# Recognition of a cyclophilin-like domain by a nanobody

A tryptophan on one of the target's strands lay at the centre of the site, with five side chains of the starting nanobody gathered around it. The target was a cyclophilin TM1367-like domain-containing protein from the TACK group. All structures and binding outcomes described here were predicted by computation, and none came from an assay.

Target sequence: MKRLRVYTKATGFVEIELLYDRNPKTVNAVLRVLPIESMALRWGDEVYFEVPVYIEKENAQEIVEKGDVAYWDTGHCICIFFGPTPATMRDEIRAAEPVNVFGRVIGDPEVFRRVRSGDKIRLELVRS

Starting nanobody: EVQLVESGGGLVQAGGSLRLSCVASGIDISLNTLAWYRQPPGNERDWVATILLRVPIYADSVKGRFTVSRDNAKNTLYLQMNSLEPEDTATYYCWDFSNQIWGQGTLVTVSS

Predicted structure:
């Protein structure tokens, strides 16, 4: 199966498995624009970055899991969640708005805590 | 050095309005995610509003009554608070996610 990897100076390469069963249109839309170079931003325990993807909500969800990688249509961003956001209530991880989860971080998503707003971020296809 | 200075707090009757300002120095607010938080008396700080890129987002408790905006030329984040309720009484803080810095806060008291 196809995998993505994301790179920042702070994290090195981190691989992402694709979740075709959740949001297949979102997966395909992201694949069409790879590689992506962008600028990372922080919002609590979330890293997000603008991407040239212009699709709407698919099977969007507001509550996500640690390590989820999602597309936020309002901001045209990919989001990587690794813990609570400012929108979180209690023991949940909550996106600002419902998002299309299309991937999951392979390995420990806590490495994204090292990312600062303004860091360069690159998303690309892993060829096998 | 990064500093955030809030102003505009005060005493207001229920149903009234206030506009808060957060003047930033040492950072460019167009390149940083800033947020408004508030701390009611005897409670934890709660998120109020943020601009993510160009998209304003709000906590459910203030949606439709509060408006967050910014003036990049003045390096200032604003919070327009309308239809204030006694439950909005709190110290309001500006927060910078990138540098993990709070402002000193500005007190808003809403009387019934």
């Amino acid at each position: 199966m196809k995998r993505l990897r994301v790179y920042t100076k702070a994290t090195g390469f981190v691989e992402i498995e694709l979740l075709y069963d959740r949001n297949p249109k979102t997966v395909n839309a992201v694949l069409r624009v790879l590689p992506i170079e962008s600028m990372a931003l922080r919002w609590g325990d979330e890293v997000y970055f603008e991407v040239p993807v212009y699709i709407e909500k698919e099977n969007a969800q507001e509550i996500v899991e640690k390590g989820d990688v999602a597309y936020w249509d309002t901001g045209h961003c990919i989001c990587i969640f690794f813990g609570p956001t400012p929108a979180t209530m209690r023991d949940e991880i909550r996106a600002a708005e419902p998002v299309n989860v299309f991937g999951r971080v392979i390995g420990d998503p806590e490495v994204f805590r090292r990312v600062r707003s303004g860091d360069k971020i690159r998303l690309e296809l892993v060829r096998s | 050095e990064v500093q955030l200075v809030e102003s505009g707090g005060g005493l207001v009757q229920a149903g009234g309005s206030l506009r808060l300002s957060c003047v930033a120095s040492g950072i460019d607010i167009s390149l940083n995610t800033l947020a408004w938080y508030r701390q009611p008396p005897g409670n934890e700080r709660d998120w109020v509003a943020t601009i993510l890129l160009r998209v304003p987002i709000y906590a459910d408790s203030v949606k439709g009554r509060f408006t967050v905006s910014r003036d990049n030329a003045k390096n200032t984040l604003y919070l327009q608070m309308n239809s204030l309720e006694p439950e909005d009484t709190a110290t309001y803080y500006c927060w910078d996610f990138s540098n993990q810095i709070w402002g000193q806060g500005t007190l808003v008291t809403v009387s019934s």

Residues are numbered sequentially along each chain, not by an antibody scheme. Each variant was made from the running best, initially the starting design, and compared with it.

1. The first variant combined L53Y in CDR2 with F97W in CDR3. L53 had rested against target L41 and Y48, and F97 against target W43, G44 and P86. The variant was expected to be a much weaker binder. It could not be placed reliably on the target, and the pairing left the share of each enlarged side chain unresolved.

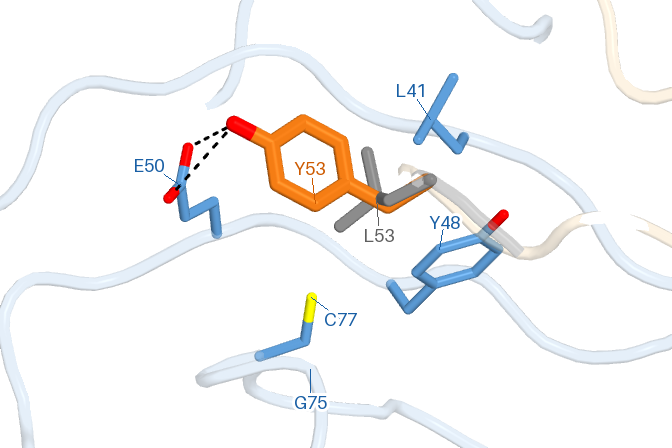
L53Y is shown with target L41, Y48, E50, G75 and C77, the old side chain in gray, the new in orange and target residues in blue. Throughout, dashed lines are the polar contacts of just the one model drawn; the description keeps to bonds found in a majority of the models.

2. L53F alone replaced the same leucine, which lay against target L41 and Y48. Again a much weaker binder was predicted. No dependable binding geometry emerged, but a rigid aromatic ring may have been too bulky for a space that accommodated leucine.

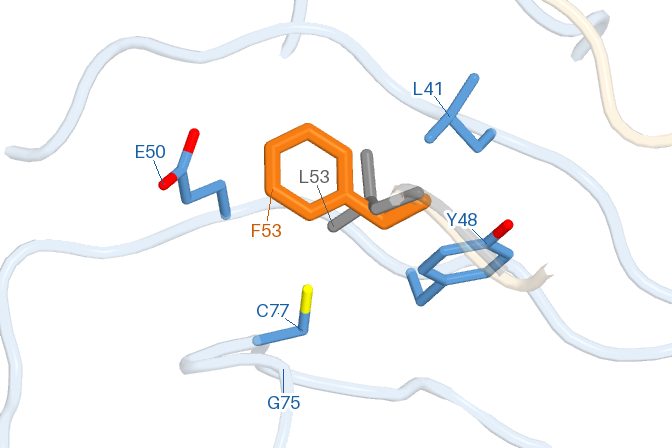
L53F is shown with target L41, Y48, E50, G75 and C77.

3. V55L lengthened a CDR2 side chain that touched target W72 and the helical residue T74. This variant was expected to bind much more weakly. Its position on the target was uncertain; possibly the valine left no room for another carbon.

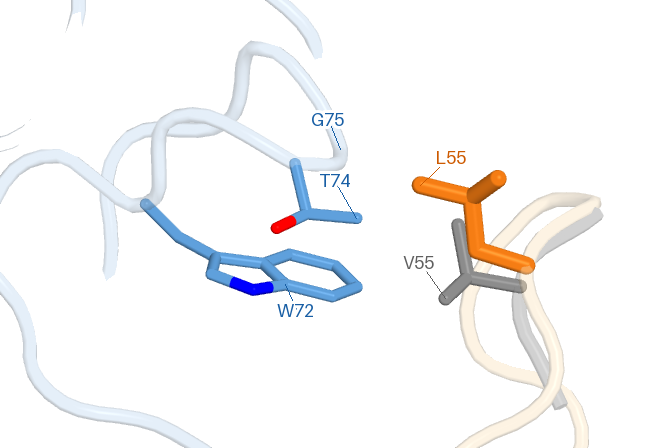
V55L is shown beside target W72, T74 and G75.

4. In CDR3, S98E replaced a serine that hydrogen-bonded to target loop residue S117. The variant was expected to be a stronger binder and became the running best. Yet the glutamate only grazed S117, hydrogen bonds from binder T33 and T50 to target Y48 and W43 disappeared, and binder D60 approached the like-charged target E62. These contacts did not explain the gain.

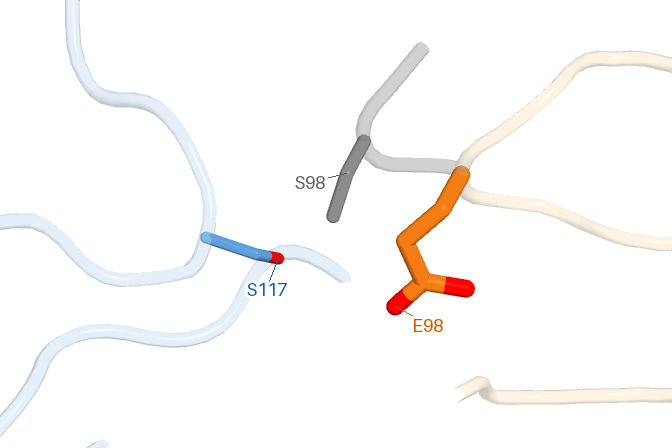
S98E is shown beside target S117.

5. I57M exchanged a branched CDR2 residue, in contact with target W43 and A96, for a flexible one. The prediction was a weaker binder. Methionine kept A96 but traded W43 for target E97, while contacts shifted at binder L31 and L53. Losing the branch next to the backbone may have left the loop less firmly shaped.

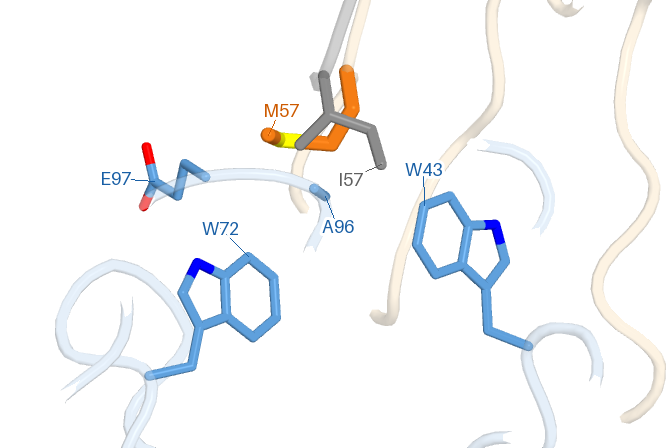
I57M is shown with target W43, W72, A96 and E97.

6. I57V shortened that isoleucine beside target W43 and A96, while N99D changed a CDR3 asparagine with no lasting target contact. Expected to be a stronger binder, this variant became the running best, carrying both substitutions forward. D99 found no regular partner either. V57 touched target A96 and E97, as methionine had, so that shift alone explained neither outcome. The retained branch or the new charge might have helped, but neither substitution was tested alone.

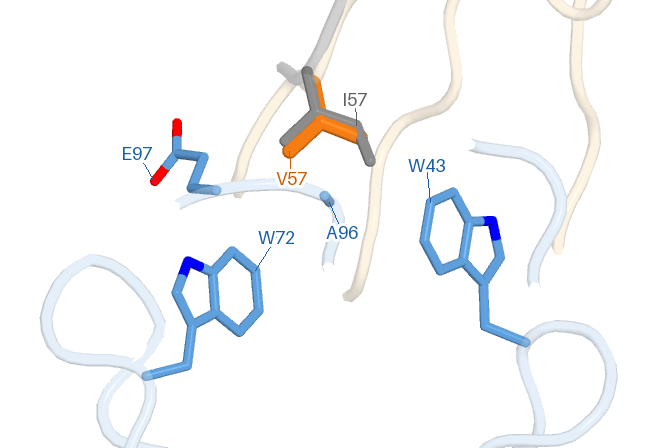
I57V is shown with target W43, W72, A96 and E97.

7. E98N replaced the glutamate, which by now lay against target S117 and hydrogen-bonded to it. A stronger binder was predicted, and N98 joined the running best. The asparagine touched target R116 and S117, making a backbone hydrogen bond with the former and bonding to the backbone of the latter. Binder T50 regained its bond to target W43, binder L53 gained a backbone bond with target Y48, and binder D99 now formed a salt bridge with R116. The short, neutral amide probably let CDR3 settle more closely against this target loop.

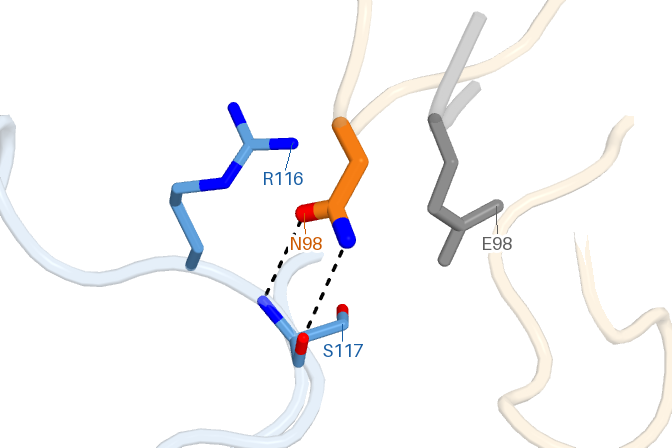
E98N is shown beside target R116 and S117.

8. N98D and D99W together altered the asparagine bonded to target R116 and S117 and the aspartate paired with R116. The result was expected to be a much weaker binder. D98 still hydrogen-bonded to S117 but left R116, and W99 made no lasting contact. Losing both links to the arginine was the likely cost, though it could not be divided between the substitutions.

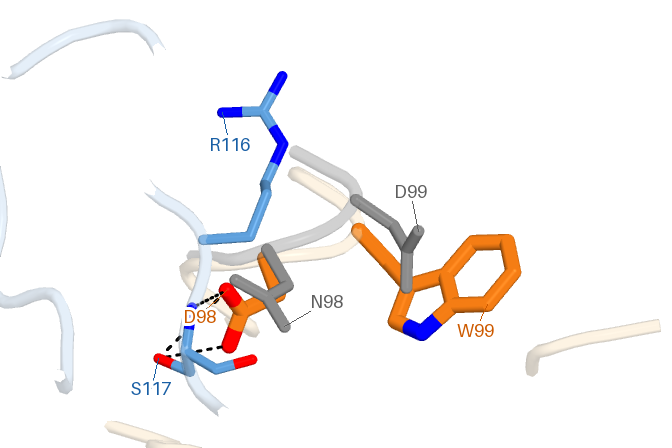
N98D and D99W are shown beside target R116 and S117.

9. N32S shortened a CDR1 residue that only brushed target L41, R42 and Y48. Predicted binding was essentially unchanged, and the running best kept N32. Serine made similarly faint contact with target L41 and S117, suggesting that neither small polar residue contributed much at this edge of the site.

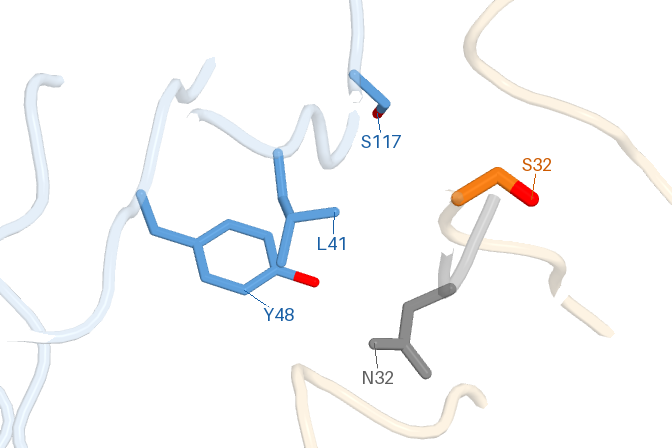
N32S is shown with target L41, Y48 and S117.

10. L52I and L53T changed adjacent CDR2 leucines. L52 had nestled among target W43, Y48 and W72, while L53 touched target L41 and E50 and made a backbone bond with Y48. Binding was expected to be much weaker. No trustworthy arrangement of the complex was found. Both replacements branch closer to the backbone than leucine, and either might have spoiled the loop's fit.

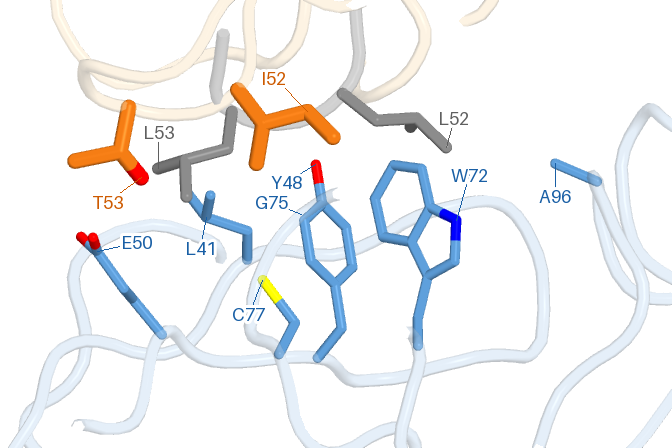
L52I and L53T are shown with target residues including L41, Y48, E50 and W72.

11. N32R and L52Y enlarged the asparagine that skimmed target L41, R42 and Y48 and the leucine among target W43, Y48 and W72. The pair gave what was expected to be a much weaker binder. Even so, Y52 kept all three aromatic neighbours and added a hydrogen bond to target E46, while R32 grazed target L41 and S117. The contacts offered no clear explanation, although crowding or the cost of stripping water from polar groups could have outweighed the additions.

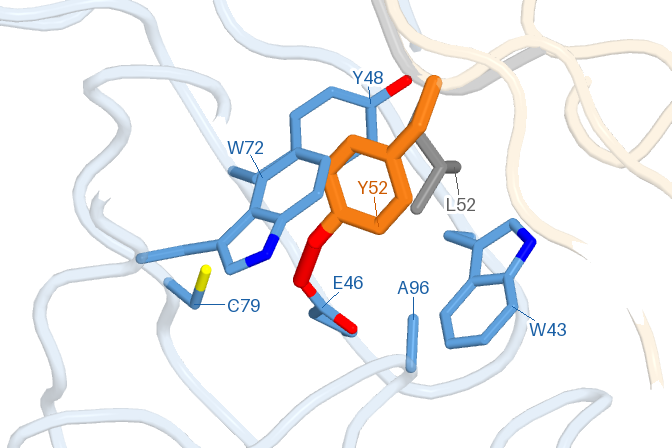
L52Y is shown with target residues including W43, E46, Y48 and W72.

12. V55I was paired with N98Y. The valine had met target W72 and T74, and the asparagine had bonded to target R116 and S117. This variant was predicted to be a much weaker binder, and its placement was unreliable. Extra bulk at position 55 or loss of the amide at 98 could each have been responsible.

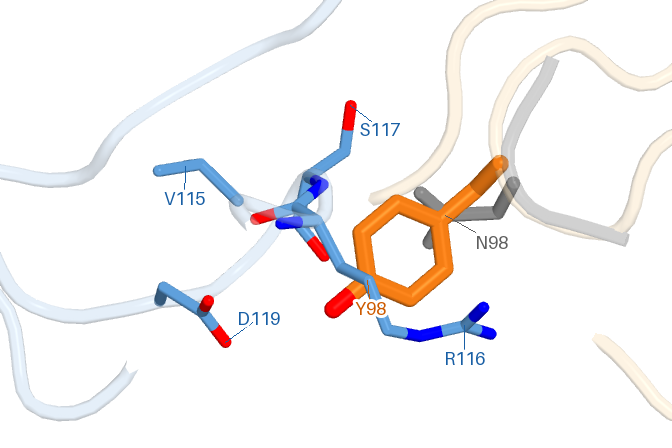
N98Y is shown with target V115, R116, S117 and D119, with the variant laid onto the earlier design's pose.

13. In CDR1, L31I and N32R replaced a leucine resting on target M39 and the asparagine lightly touching target L41, R42 and Y48. Much weaker binding was expected. I31 lost M39 and only skimmed target L41 and S117, while R32 scarcely reached S117. The lost hydrophobic contact may have mattered, but so may the arginine, which was also present in variant 11.

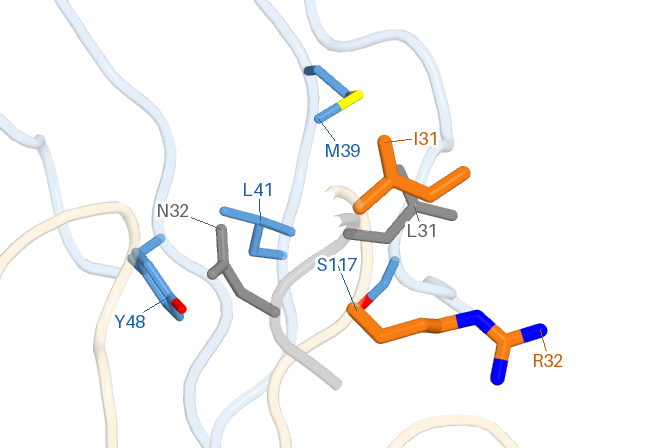
L31I and N32R are shown with target M39, L41, Y48 and S117.

14. T33Y put a large ring in place of a CDR1 threonine that by then only grazed target S117. The variant was expected to be a much weaker binder. Tyrosine reached target W43, but binder T50 lost its hydrogen bond to that residue and binder N98 lost hold of target R116. The ring seemingly gained its place by disturbing its neighbours.

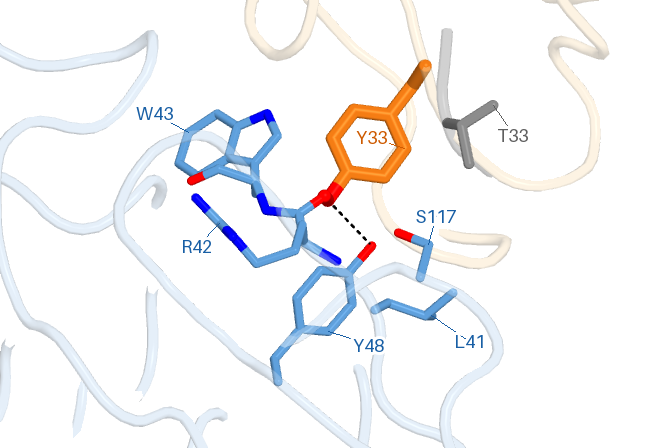
T33Y is shown with target L41, R42, W43, Y48 and S117.

15. F97V removed the CDR3 ring that spanned target W43, G44 and P86. A much weaker binder was predicted. Valine reached only W43, and the bonds from binder T50 to W43 and from binder N98 to target R116 were lost. The smaller residue probably left the space underfilled and CDR3 less well supported.

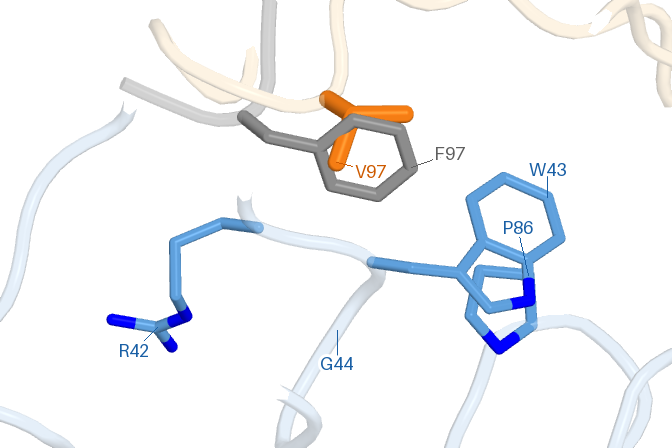
F97V is shown with target R42, W43, G44 and P86.

16. N98M replaced the amide bonded to target R116 and S117 with a longer, nonpolar side chain. It too was expected to yield a much weaker binder. Methionine merely rested on S117, and binder T50 and L53 lost their hydrogen bonds with target W43 and Y48. This target loop appeared to prefer a polar partner.

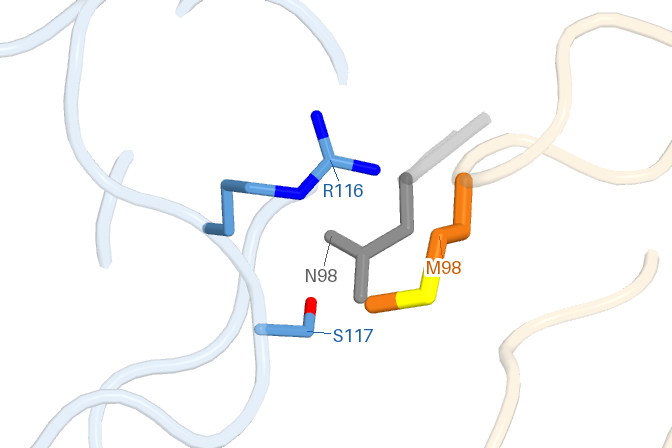
N98M is shown beside target R116 and S117.

17. F97W, this time alone, enlarged the ring lying against target W43, G44 and P86. The expectation was a much weaker binder. Tryptophan retained G44 and P86 but lost W43. Taken with F97V, this suggested that phenylalanine had the size and shape to meet all three at once.

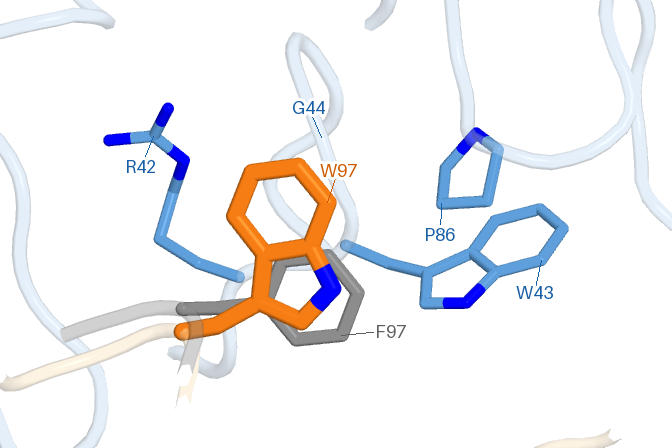
F97W is shown with target R42, W43, G44 and P86.

The overall best was variant 7, which differed from the start by I57V, S98N and N99D. It was expected to be a much stronger binder than the starting nanobody, and its interface was modelled with confidence.

Final nanobody: EVQLVESGGGLVQAGGSLRLSCVASGIDISLNTLAWYRQPPGNERDWVATILLRVPVYADSVKGRFTVSRDNAKNTLYLQMNSLEPEDTATYYCWDFNDQIWGQGTLVTVSS

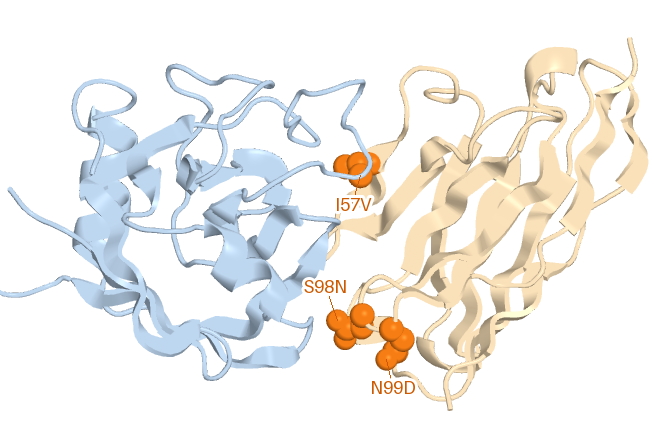
The whole final complex is shown with the target in pale blue, the binder in pale orange and the side chains that differ from the start as orange spheres.

The predictions favored a closely fitted, largely hydrophobic surround for target W43, built from binder W47, L52 and F97, with a hydrogen bond from binder T50. In CDR2 they favored aliphatic side chains of particular shapes: leucine at 52 and 53, valine at 55 against target W72 and T74, and a compact branched residue at 57 against target A96. Binder L31 covered target M39, and binder R54 formed a salt bridge with target E50. Binder W47, T50 and R54 were never varied, and L31 and L52 were changed only alongside other residues, so the preferences there were less certain.

At the target's R116 and S117 loop, the predictions favored asparagine at binder position 98, with a neighbouring aspartate able to pair with the arginine. They disfavored aromatic rings at binder positions 33 and 53, a longer side chain at 55, methionine at 57 or 98, and either shrinking or enlarging F97. Short polar groups that met the target's backbone were expected to serve better than added bulk.